A minibinder against a putative transcriptional regulator from Mycolicibacterium brisbanense

The surface that the binder covers on this putative transcriptional regulator from Mycolicibacterium brisbanense is almost entirely helical. It combines a stretch of aromatic and aliphatic side chains with several arginines and acidic residues. The binder, an 83-residue miniprotein, lays its long first helix across this surface, with further contacts from helices 2 and 3. All structures here are computed rather than measured, as is every judgement of whether binding rises, falls or holds.

Target sequence: MSAYPGIVRAPIPDAGATLAAAMLPRVDELAQVLVDRIRDNIEVYRSDDVVPPDDLYTSCRTNLEFMIRHVAHEPWLDLDAPRQTGRRRAEQGVPLAMVQTAFRHSFACMWEMIVTEAARTDTGHRR

Starting binder sequence: SRRVEILAEALKRLREAAHIWVYFDLKEYLREARRRASGGGSSSGGEEEEFEELIEEIIEEFFEEFDRENDMDELIERVAAQE

Predicted structure:
């Protein structure tokens, strides 16, 4: 496929696709870790009457999957998910500062996973 | 090295994703909170620009605080040094 005198620039494997392949199978596990982390650190989220457990888990999983897919540079999921989550927390009376704190935990979880996966050797990615 | 390039690009995309999610999440949060406080006020959202400025300030502060604790350049250099 080489072109005249310029070498055809073969597509460089997408780094995001490689990391996503490692992270997506673990998204359910990470979502539960994030749920536990949020509930441990933010009192309003410990009240199941304010934010039902299934509501919290679904929001966490959707948020993590959204970020993983963006890292993979795949087609975006519908933006209704962040909008619905934001509206839902306002309807439930979760204070804005607590919503922000929960997102800090979500971002930190993703950051930590990416660093961990990027540090793995090629043998961890092969076969 | 390739490991450093993978890390740098992934963290850049993560930040972009977080910005997008938080922006639309907070925008809808604020719209609903205003709707509940005003009892359905008829004033058009001429303050949508004001929400945008507030949201962007929140996002900037969030990343500044995170970067203070988790410097990306230092992390990348540490990974590169590990071989």
């Amino acid at each position: 496929m080489s072109a005249y005198p310029g070498i055809v620039r073969a597509p460089i494997p997408d780094a995001g696709a490689t990391l996503a392949a490692a992270m997506l199978p673990r998204v359910d596990e990470l979502a539960q870790v994030l749920v536990d982390r949020i509930r441990d650190n933010i009192e309003v989220y410990r009240s199941d009457d304010v934010v039902p457990p299934d509501d919290l888990y679904t929001s966490c999983r959707t948020n993590l999957e959204f970020m993983i897919r963006h890292v993979a540079h795949e087609p975006w999921l519908d933006l209704d998910a962040p909008r619905q989550t934001g509206r839902r927390r306002a309807e439930q009376g979760v204070p804005l500062a607590m919503v922000q704190t929960a997102f800090r935990h979500s971002f930190a979880c993703m950051w930590e996973m990416i660093v961990t996966e990027a540090a793995r050797t090629d043998t961890g990615h092969r076969r | 090295s390739r490991r450093v390039e993978i890390l740098a690009e992934a963290l850049k995309r993560l930040r972009e994703a977080a910005h997008i999610w938080v922006y639309f999440d907070l925008k809808e949060y604020l719209r609903e909170a205003r709707r509940r406080a005003s009892g359905g006020g008829s004033s058009s959202g001429g303050e949508e620009e004001e929400f945008e400025e507030l949201i962007e300030e929140i996002i900037e502060e969030f990343f500044e605080e995170f970067d203070r604790e988790n410097d990306m350049d230092e992390l990348i250099e540490r990974v590169a040094a590990q071989e």

Each variant is made from the best design so far and compared with it. Mutations always refer to the binder.

1. Following p.Leu30Phe + p.Arg36Asp, the complex shows essentially unchanged predicted binding. Both positions lie late in helix 1. The larger Phe30 settles against target Leu96, which the leucine only grazes, while the short Asp36 loses the arginine's contact with target Glu91. The two effects may cancel, or both may be small. Neither mutation is kept.

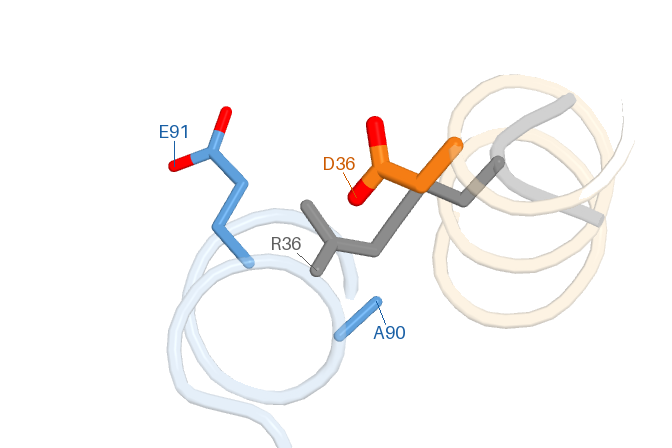
Close-up of p.Arg36Asp beside target Ala90 and Glu91, with the old side chain in gray, the new one in orange and target residues in blue. Only one of the repeated predictions is pictured each time, with dashes for its possible hydrogen bonds; the text follows the consensus of the predictions, so the two can differ.

2. According to the prediction, the p.Ala33Gly variant binds about as well as the starting design. Alanine and glycine at this helix 1 position both merely brush target Ala90, so the methyl group probably adds little to the interface. The alanine stays.

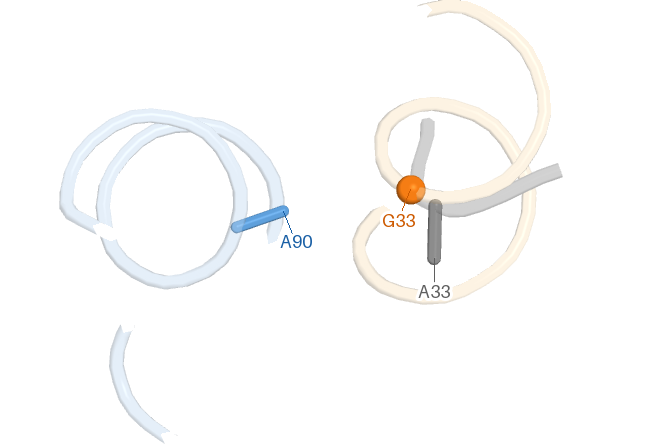
The site of p.Ala33Gly, with target Ala90.

3. In silico, p.Glu28Ser + p.Tyr29Phe should leave affinity about the same. In helix 1, Ser28 keeps the glutamate's contacts with target Arg83 and Arg87, adds Gly86, and hydrogen bonds to the Arg83 backbone. Phe29 occupies much the same site as the tyrosine but, lacking the hydroxyl, gives up hydrogen bonds to the backbone of target Val94 and Leu96. The ring may be what matters most, or the serine may compensate. The pair is not carried forward.

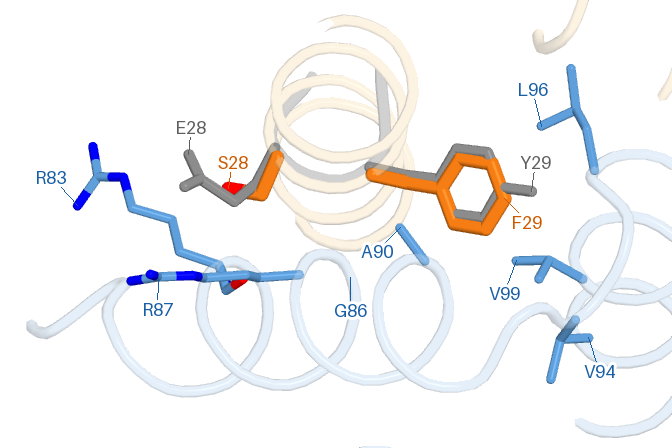
The mutations p.Glu28Ser + p.Tyr29Phe among target Arg83, Gly86, Arg87, Ala90, Val94, Leu96 and Val99.

4. With p.Leu7Ala + p.Asn70Ser, the complex is predicted to hold together much as before. Early in helix 1, Leu7 rests on target Val115 and Ala118, whereas alanine only skims Ile114 and Ala118. In the loop after helix 2, Ser70 touches target Trp111 as the asparagine does. The lost hydrophobic contact appears affordable in this pairing, but neither mutation is retained.

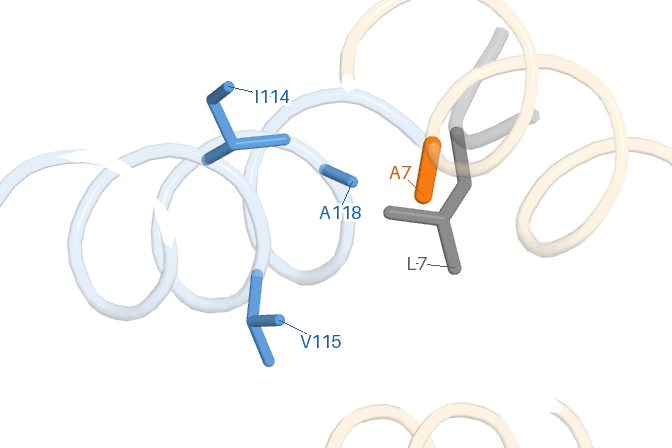
Close-up of p.Leu7Ala near target Ile114, Val115 and Ala118.

5. The p.Arg15Tyr variant, modelled in complex with the target, is seemingly no different as a binder. The tyrosine reaches from helix 1 onto target Phe107, which the arginine scarcely meets. Other contacts shift too: binder Phe62 leaves that same ring, and binder Glu65 loses its salt bridge to target Arg104. This looks like a redistribution of contacts without net gain, and Arg15 stays.

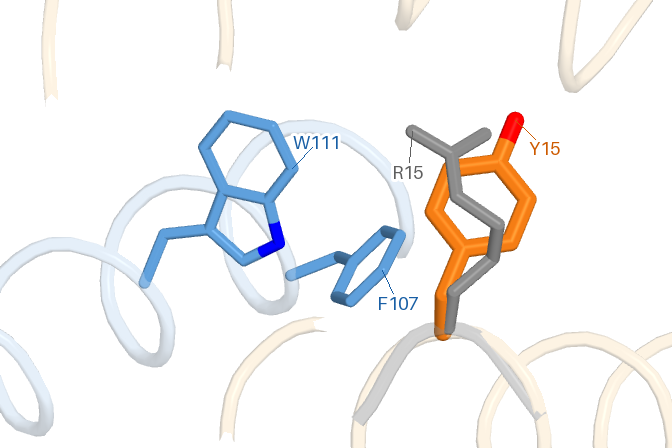
The site of p.Arg15Tyr, with target Phe107 and Trp111.

6. For p.Ala17Gly, the model expects binding to rise. Ala17, in the middle of helix 1, presses against target Met67 and His70, while glycine only grazes these and target Phe66. Elsewhere, binder Arg15, Val22 and Phe62 gain contacts with target Trp111, Phe107 and Gln100, respectively, although binder Arg13 and Leu14 lose some packing. Glycine usually costs helix stability, so the result is unexpected. Removing the methyl may let the helix seat differently, but the contacts do not establish this. The variant becomes the best design so far.

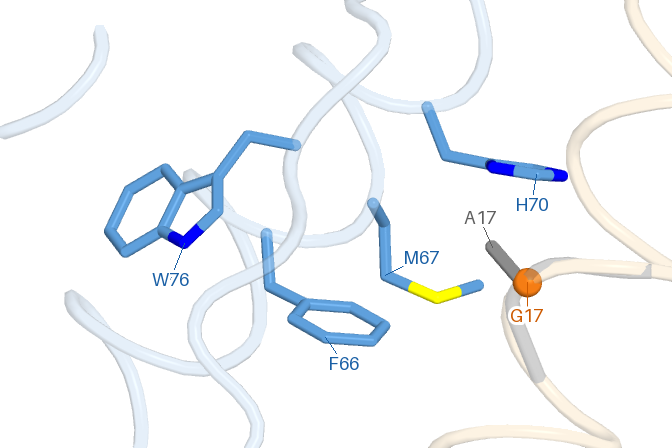
Close-up of p.Ala17Gly with target Phe66, Met67, His70 and Trp76.

7. Following p.Phe24His, the modelled complex shows about the same binding. Both rings extend from helix 1 to lie against target Leu79, Pro82 and Arg83, which suggests that a smaller, more polar ring serves this site equally well. The mutation is not adopted from this variant.

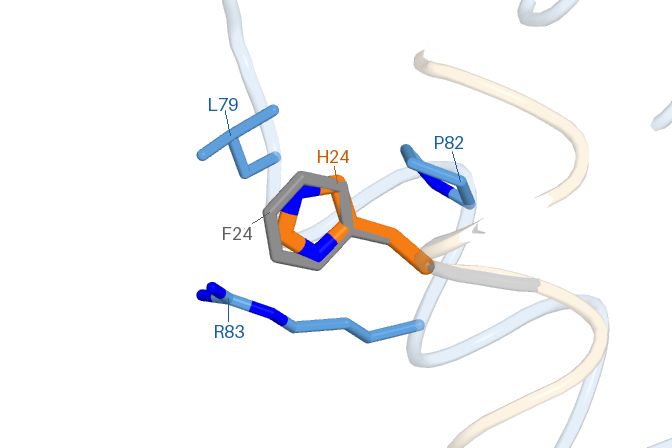
The mutation p.Phe24His beside target Leu79, Pro82 and Arg83.

8. The p.Glu16Gln + p.Glu32Asp variant is predicted to bind much like the best design so far. In helix 1, Glu16 hardly reaches target His70, and glutamine finds no lasting partner. The shorter Asp32 keeps its contact with target Ala90 but no longer lies along Arg87 and Glu91, and its negative charge remains close to that of Glu91. A shorter acid therefore seems tolerable here. Both mutations are left behind.

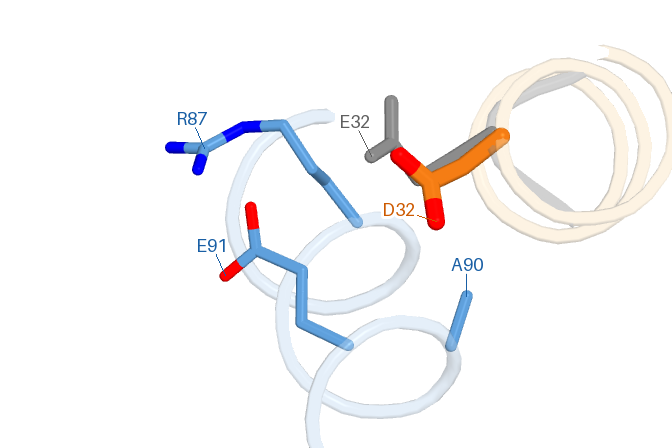
Close-up of p.Glu32Asp with target Arg87, Ala90 and Glu91.

9. In silico, p.Arg36Lys should not appreciably alter affinity. Near the end of helix 1, lysine trades the arginine's contact with target Glu91 for a hydrogen bond to the backbone of target Ala90. A salt bridge also appears between binder Glu65 and target Arg104. With aspartate also tolerated in variant 1, position 36 looks permissive. The arginine stays.

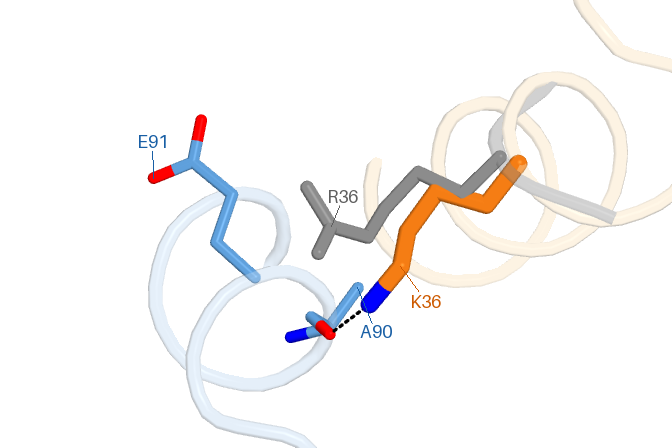
The site of p.Arg36Lys, with target Ala90 and Glu91.

10. Owing to p.Phe24His + p.Asn70Phe, the complex is predicted to strengthen. His24 preserves the phenylalanine's contacts with target Leu79, Pro82 and Arg83. In the loop, Asn70 only brushes target Ala108 and Trp111, whereas Phe70 lies against Arg104, Phe107 and Ala108. Binder Leu7 also gains target Trp111, and binder Leu11 and Leu14 gain target Phe107, while some packing on target Leu19 and Ile114 is lost. Because p.Phe24His alone is neutral on the same background in variant 7, the gain probably comes from Phe70, whose ring can cover hydrophobic surface that a small amide cannot. Both mutations join Gly17 in the best design so far.

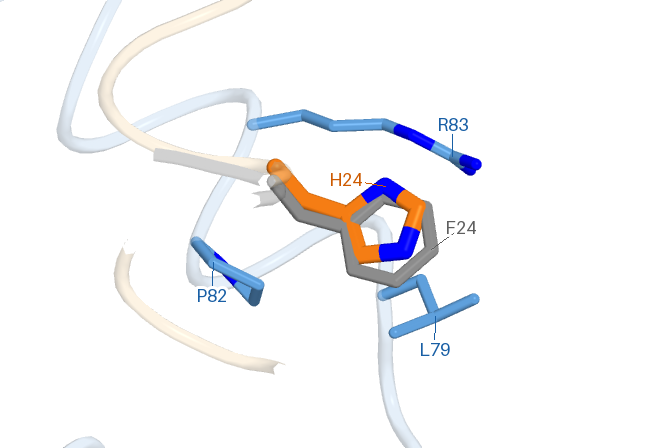
Close-up of p.Phe24His with target Leu79, Pro82 and Arg83.

11. Modelled with the target, the p.Ala10Val + p.Trp21Tyr variant seems neither stronger nor weaker as a binder. In helix 1, Val10 makes firmer contact than alanine with target Leu19, Val71 and Ile114. Tyr21 keeps the tryptophan's contacts with target Thr62, Asn63, Phe66 and Pro82, exchanging Ala81 for Phe103. Meanwhile binder Leu7 slips off target Ile114 and Val115, which may offset the valine's added packing. Neither mutation is kept.

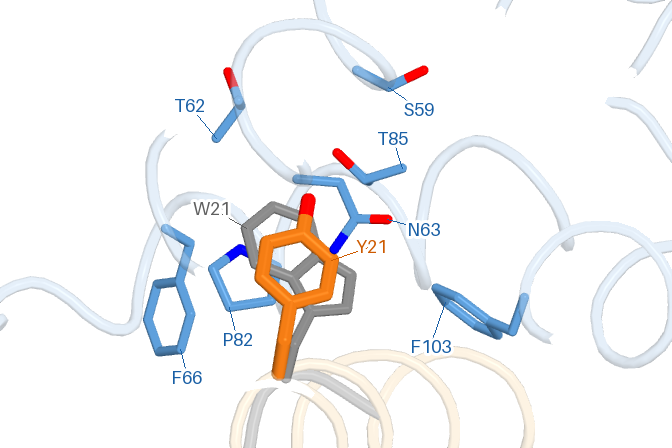
The mutation p.Trp21Tyr among target Ser59, Thr62, Asn63, Phe66, Pro82, Thr85 and Phe103.

12. For p.Arg15Leu + p.Trp21Tyr, the model expects binding to hold. Leu15 rests on target Phe107 as the arginine now does, suggesting that this contact needs no positive charge. Tyr21 again reaches target Phe103, this time losing both Thr62 and Ala81. The smaller aromatic appears adequate in this setting, and the best design so far is unchanged.

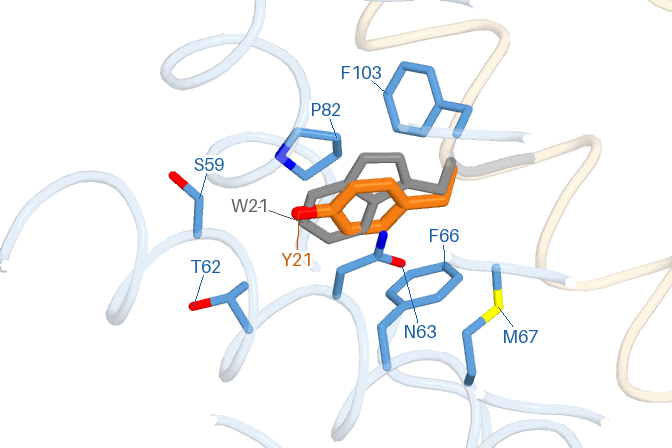
Close-up of p.Trp21Tyr with target Ser59, Thr62, Asn63, Phe66, Met67, Pro82 and Phe103.

13. Following p.Val22Ile, the complex shows impaired predicted binding. Both side chains point from the middle of helix 1 onto target Phe103. With isoleucine, helix 2 gains contacts, but binder Leu7, Leu14 and Leu30 lose target Ile114, Met110 and Leu96, respectively. The extra carbon may act as a wedge in a snug site, disturbing helix 1 along its length. Val22 is retained.

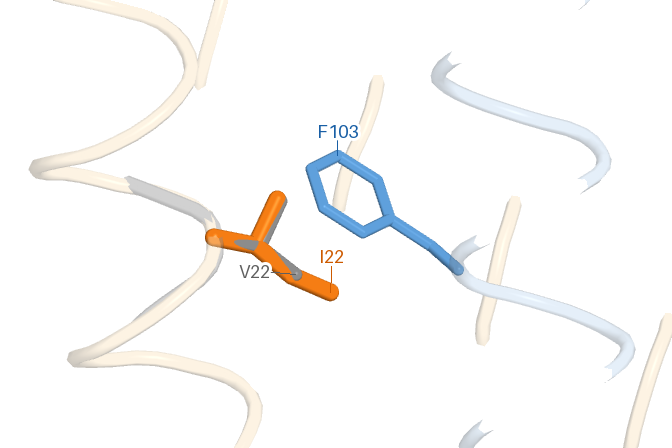
The site of p.Val22Ile, with target Phe103.

14. According to the prediction, the p.Glu32Leu variant binds far worse than the best design so far. Late in helix 1, leucine touches target Arg87, Ala90 and Glu91 just as glutamate does, and it even removes the like-charge pairing with Glu91. The local contacts thus do not explain so large a drop, although binder Leu7, Leu11 and Arg36 lose packing elsewhere. Since aspartate is tolerated in variant 8, an acid may suit the surroundings of target Arg87 better than a hydrocarbon does. Glu32 stays.

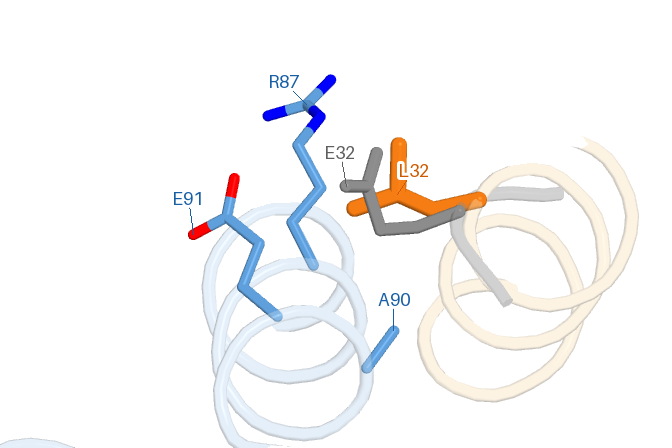
Close-up of p.Glu32Leu with target Arg87, Ala90 and Glu91.

15. In silico, p.Glu69Asn should lower affinity for the target. At the end of helix 2, Glu69 forms a salt bridge with target Arg104. Asparagine is shorter and neutral, and makes no persistent contact with the target. Loss of the ion pair is the likeliest cause, and the mutation is discarded.

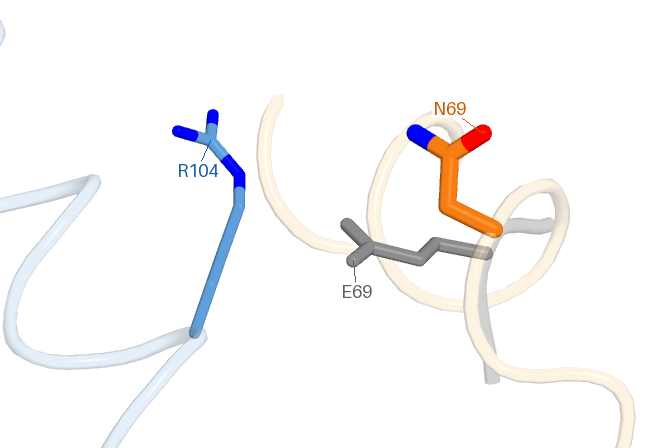
The mutation p.Glu69Asn beside target Arg104.

16. Owing to p.Trp21Tyr + p.Val22Ile, the complex is predicted to weaken greatly. Tyr21 loses the tryptophan's contacts with target Thr62 and Ala81 and, unlike in variants 11 and 12, does not pick up Phe103. Ile22 sits on that ring as valine does, and binder Leu7 and Leu30 again lose packing. The drop exceeds that for isoleucine alone, so tyrosine may be acceptable only while its neighbour lets it reach target Phe103. Neither mutation is carried forward.

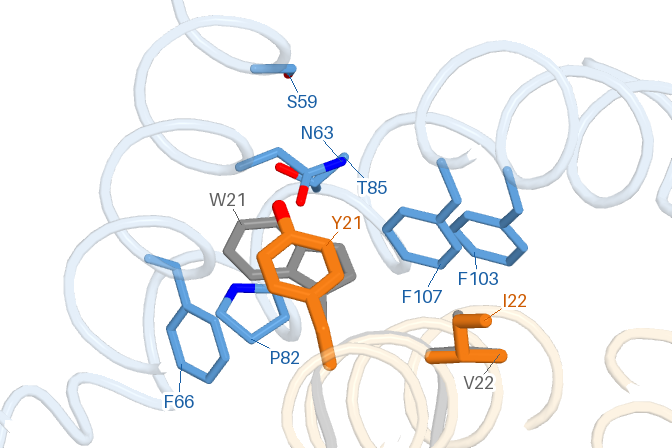
The mutations p.Trp21Tyr + p.Val22Ile among target Ser59, Asn63, Phe66, Pro82, Thr85, Phe103 and Phe107.

17. The p.Phe62Arg variant, modelled in complex with the target, is seemingly a weaker binder. From helix 2, Phe62 spans target Gln100, Phe103 and Arg104. Arginine retains only Gln100, to which it also hydrogen bonds. That bond apparently cannot replace the aromatic packing, and a positive charge near target Arg104 may add to the cost. Phe62 stays.

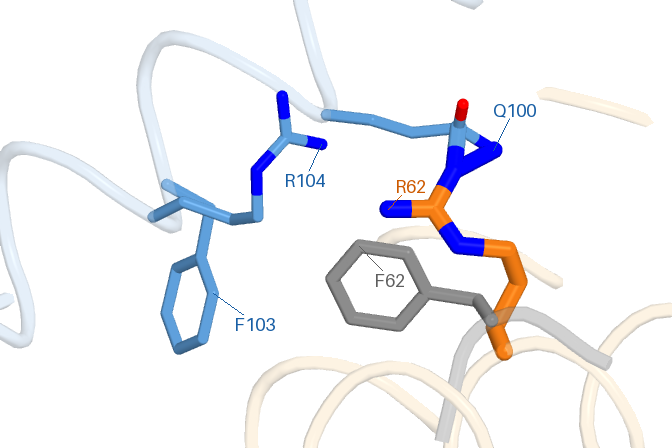
Close-up of p.Phe62Arg with target Gln100, Phe103 and Arg104.

The best design overall is variant 10, which carries p.Ala17Gly + p.Phe24His + p.Asn70Phe. It is predicted to bind far better than the starting design, and its interface is modelled with confidence.

Final binder sequence: SRRVEILAEALKRLREGAHIWVYHDLKEYLREARRRASGGGSSSGGEEEEFEELIEEIIEEFFEEFDREFDMDELIERVAAQE

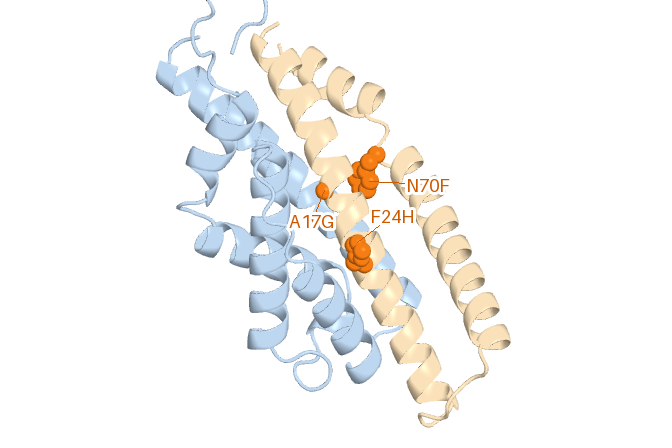
The whole final complex, with the target in pale blue, the binder in pale orange and p.Ala17Gly + p.Phe24His + p.Asn70Phe as orange spheres.

The predictions favor a binder that covers the target's hydrophobic stretch around Phe103, Phe107 and Trp111 with well-fitted nonpolar side chains. Binder Leu11, Leu14 and Val22 do this from helix 1, and binder Phe62, Phe66 and Phe70 from helix 2 and the following loop, with Glu69 alongside to pair with target Arg104. Of these, positions 22, 62, 69 and 70 have support from mutations, while the rest are inferred from contacts. Along helix 1, the predictions also favor glycine over alanine at 17 and an acid at 32. Aromatic rings at binder positions 21, 24 and 29 cover the adjoining surface and tolerate some exchange, though only aromatic replacements were tried. Binder positions 15, 16, 33 and 36 appear permissive.

The changes to avoid, by the same predictions, are enlarging binder Val22 to isoleucine, especially beside a tyrosine at 21, putting leucine in place of the acid at 32, removing the charge at 69, and trading the ring at 62 for arginine.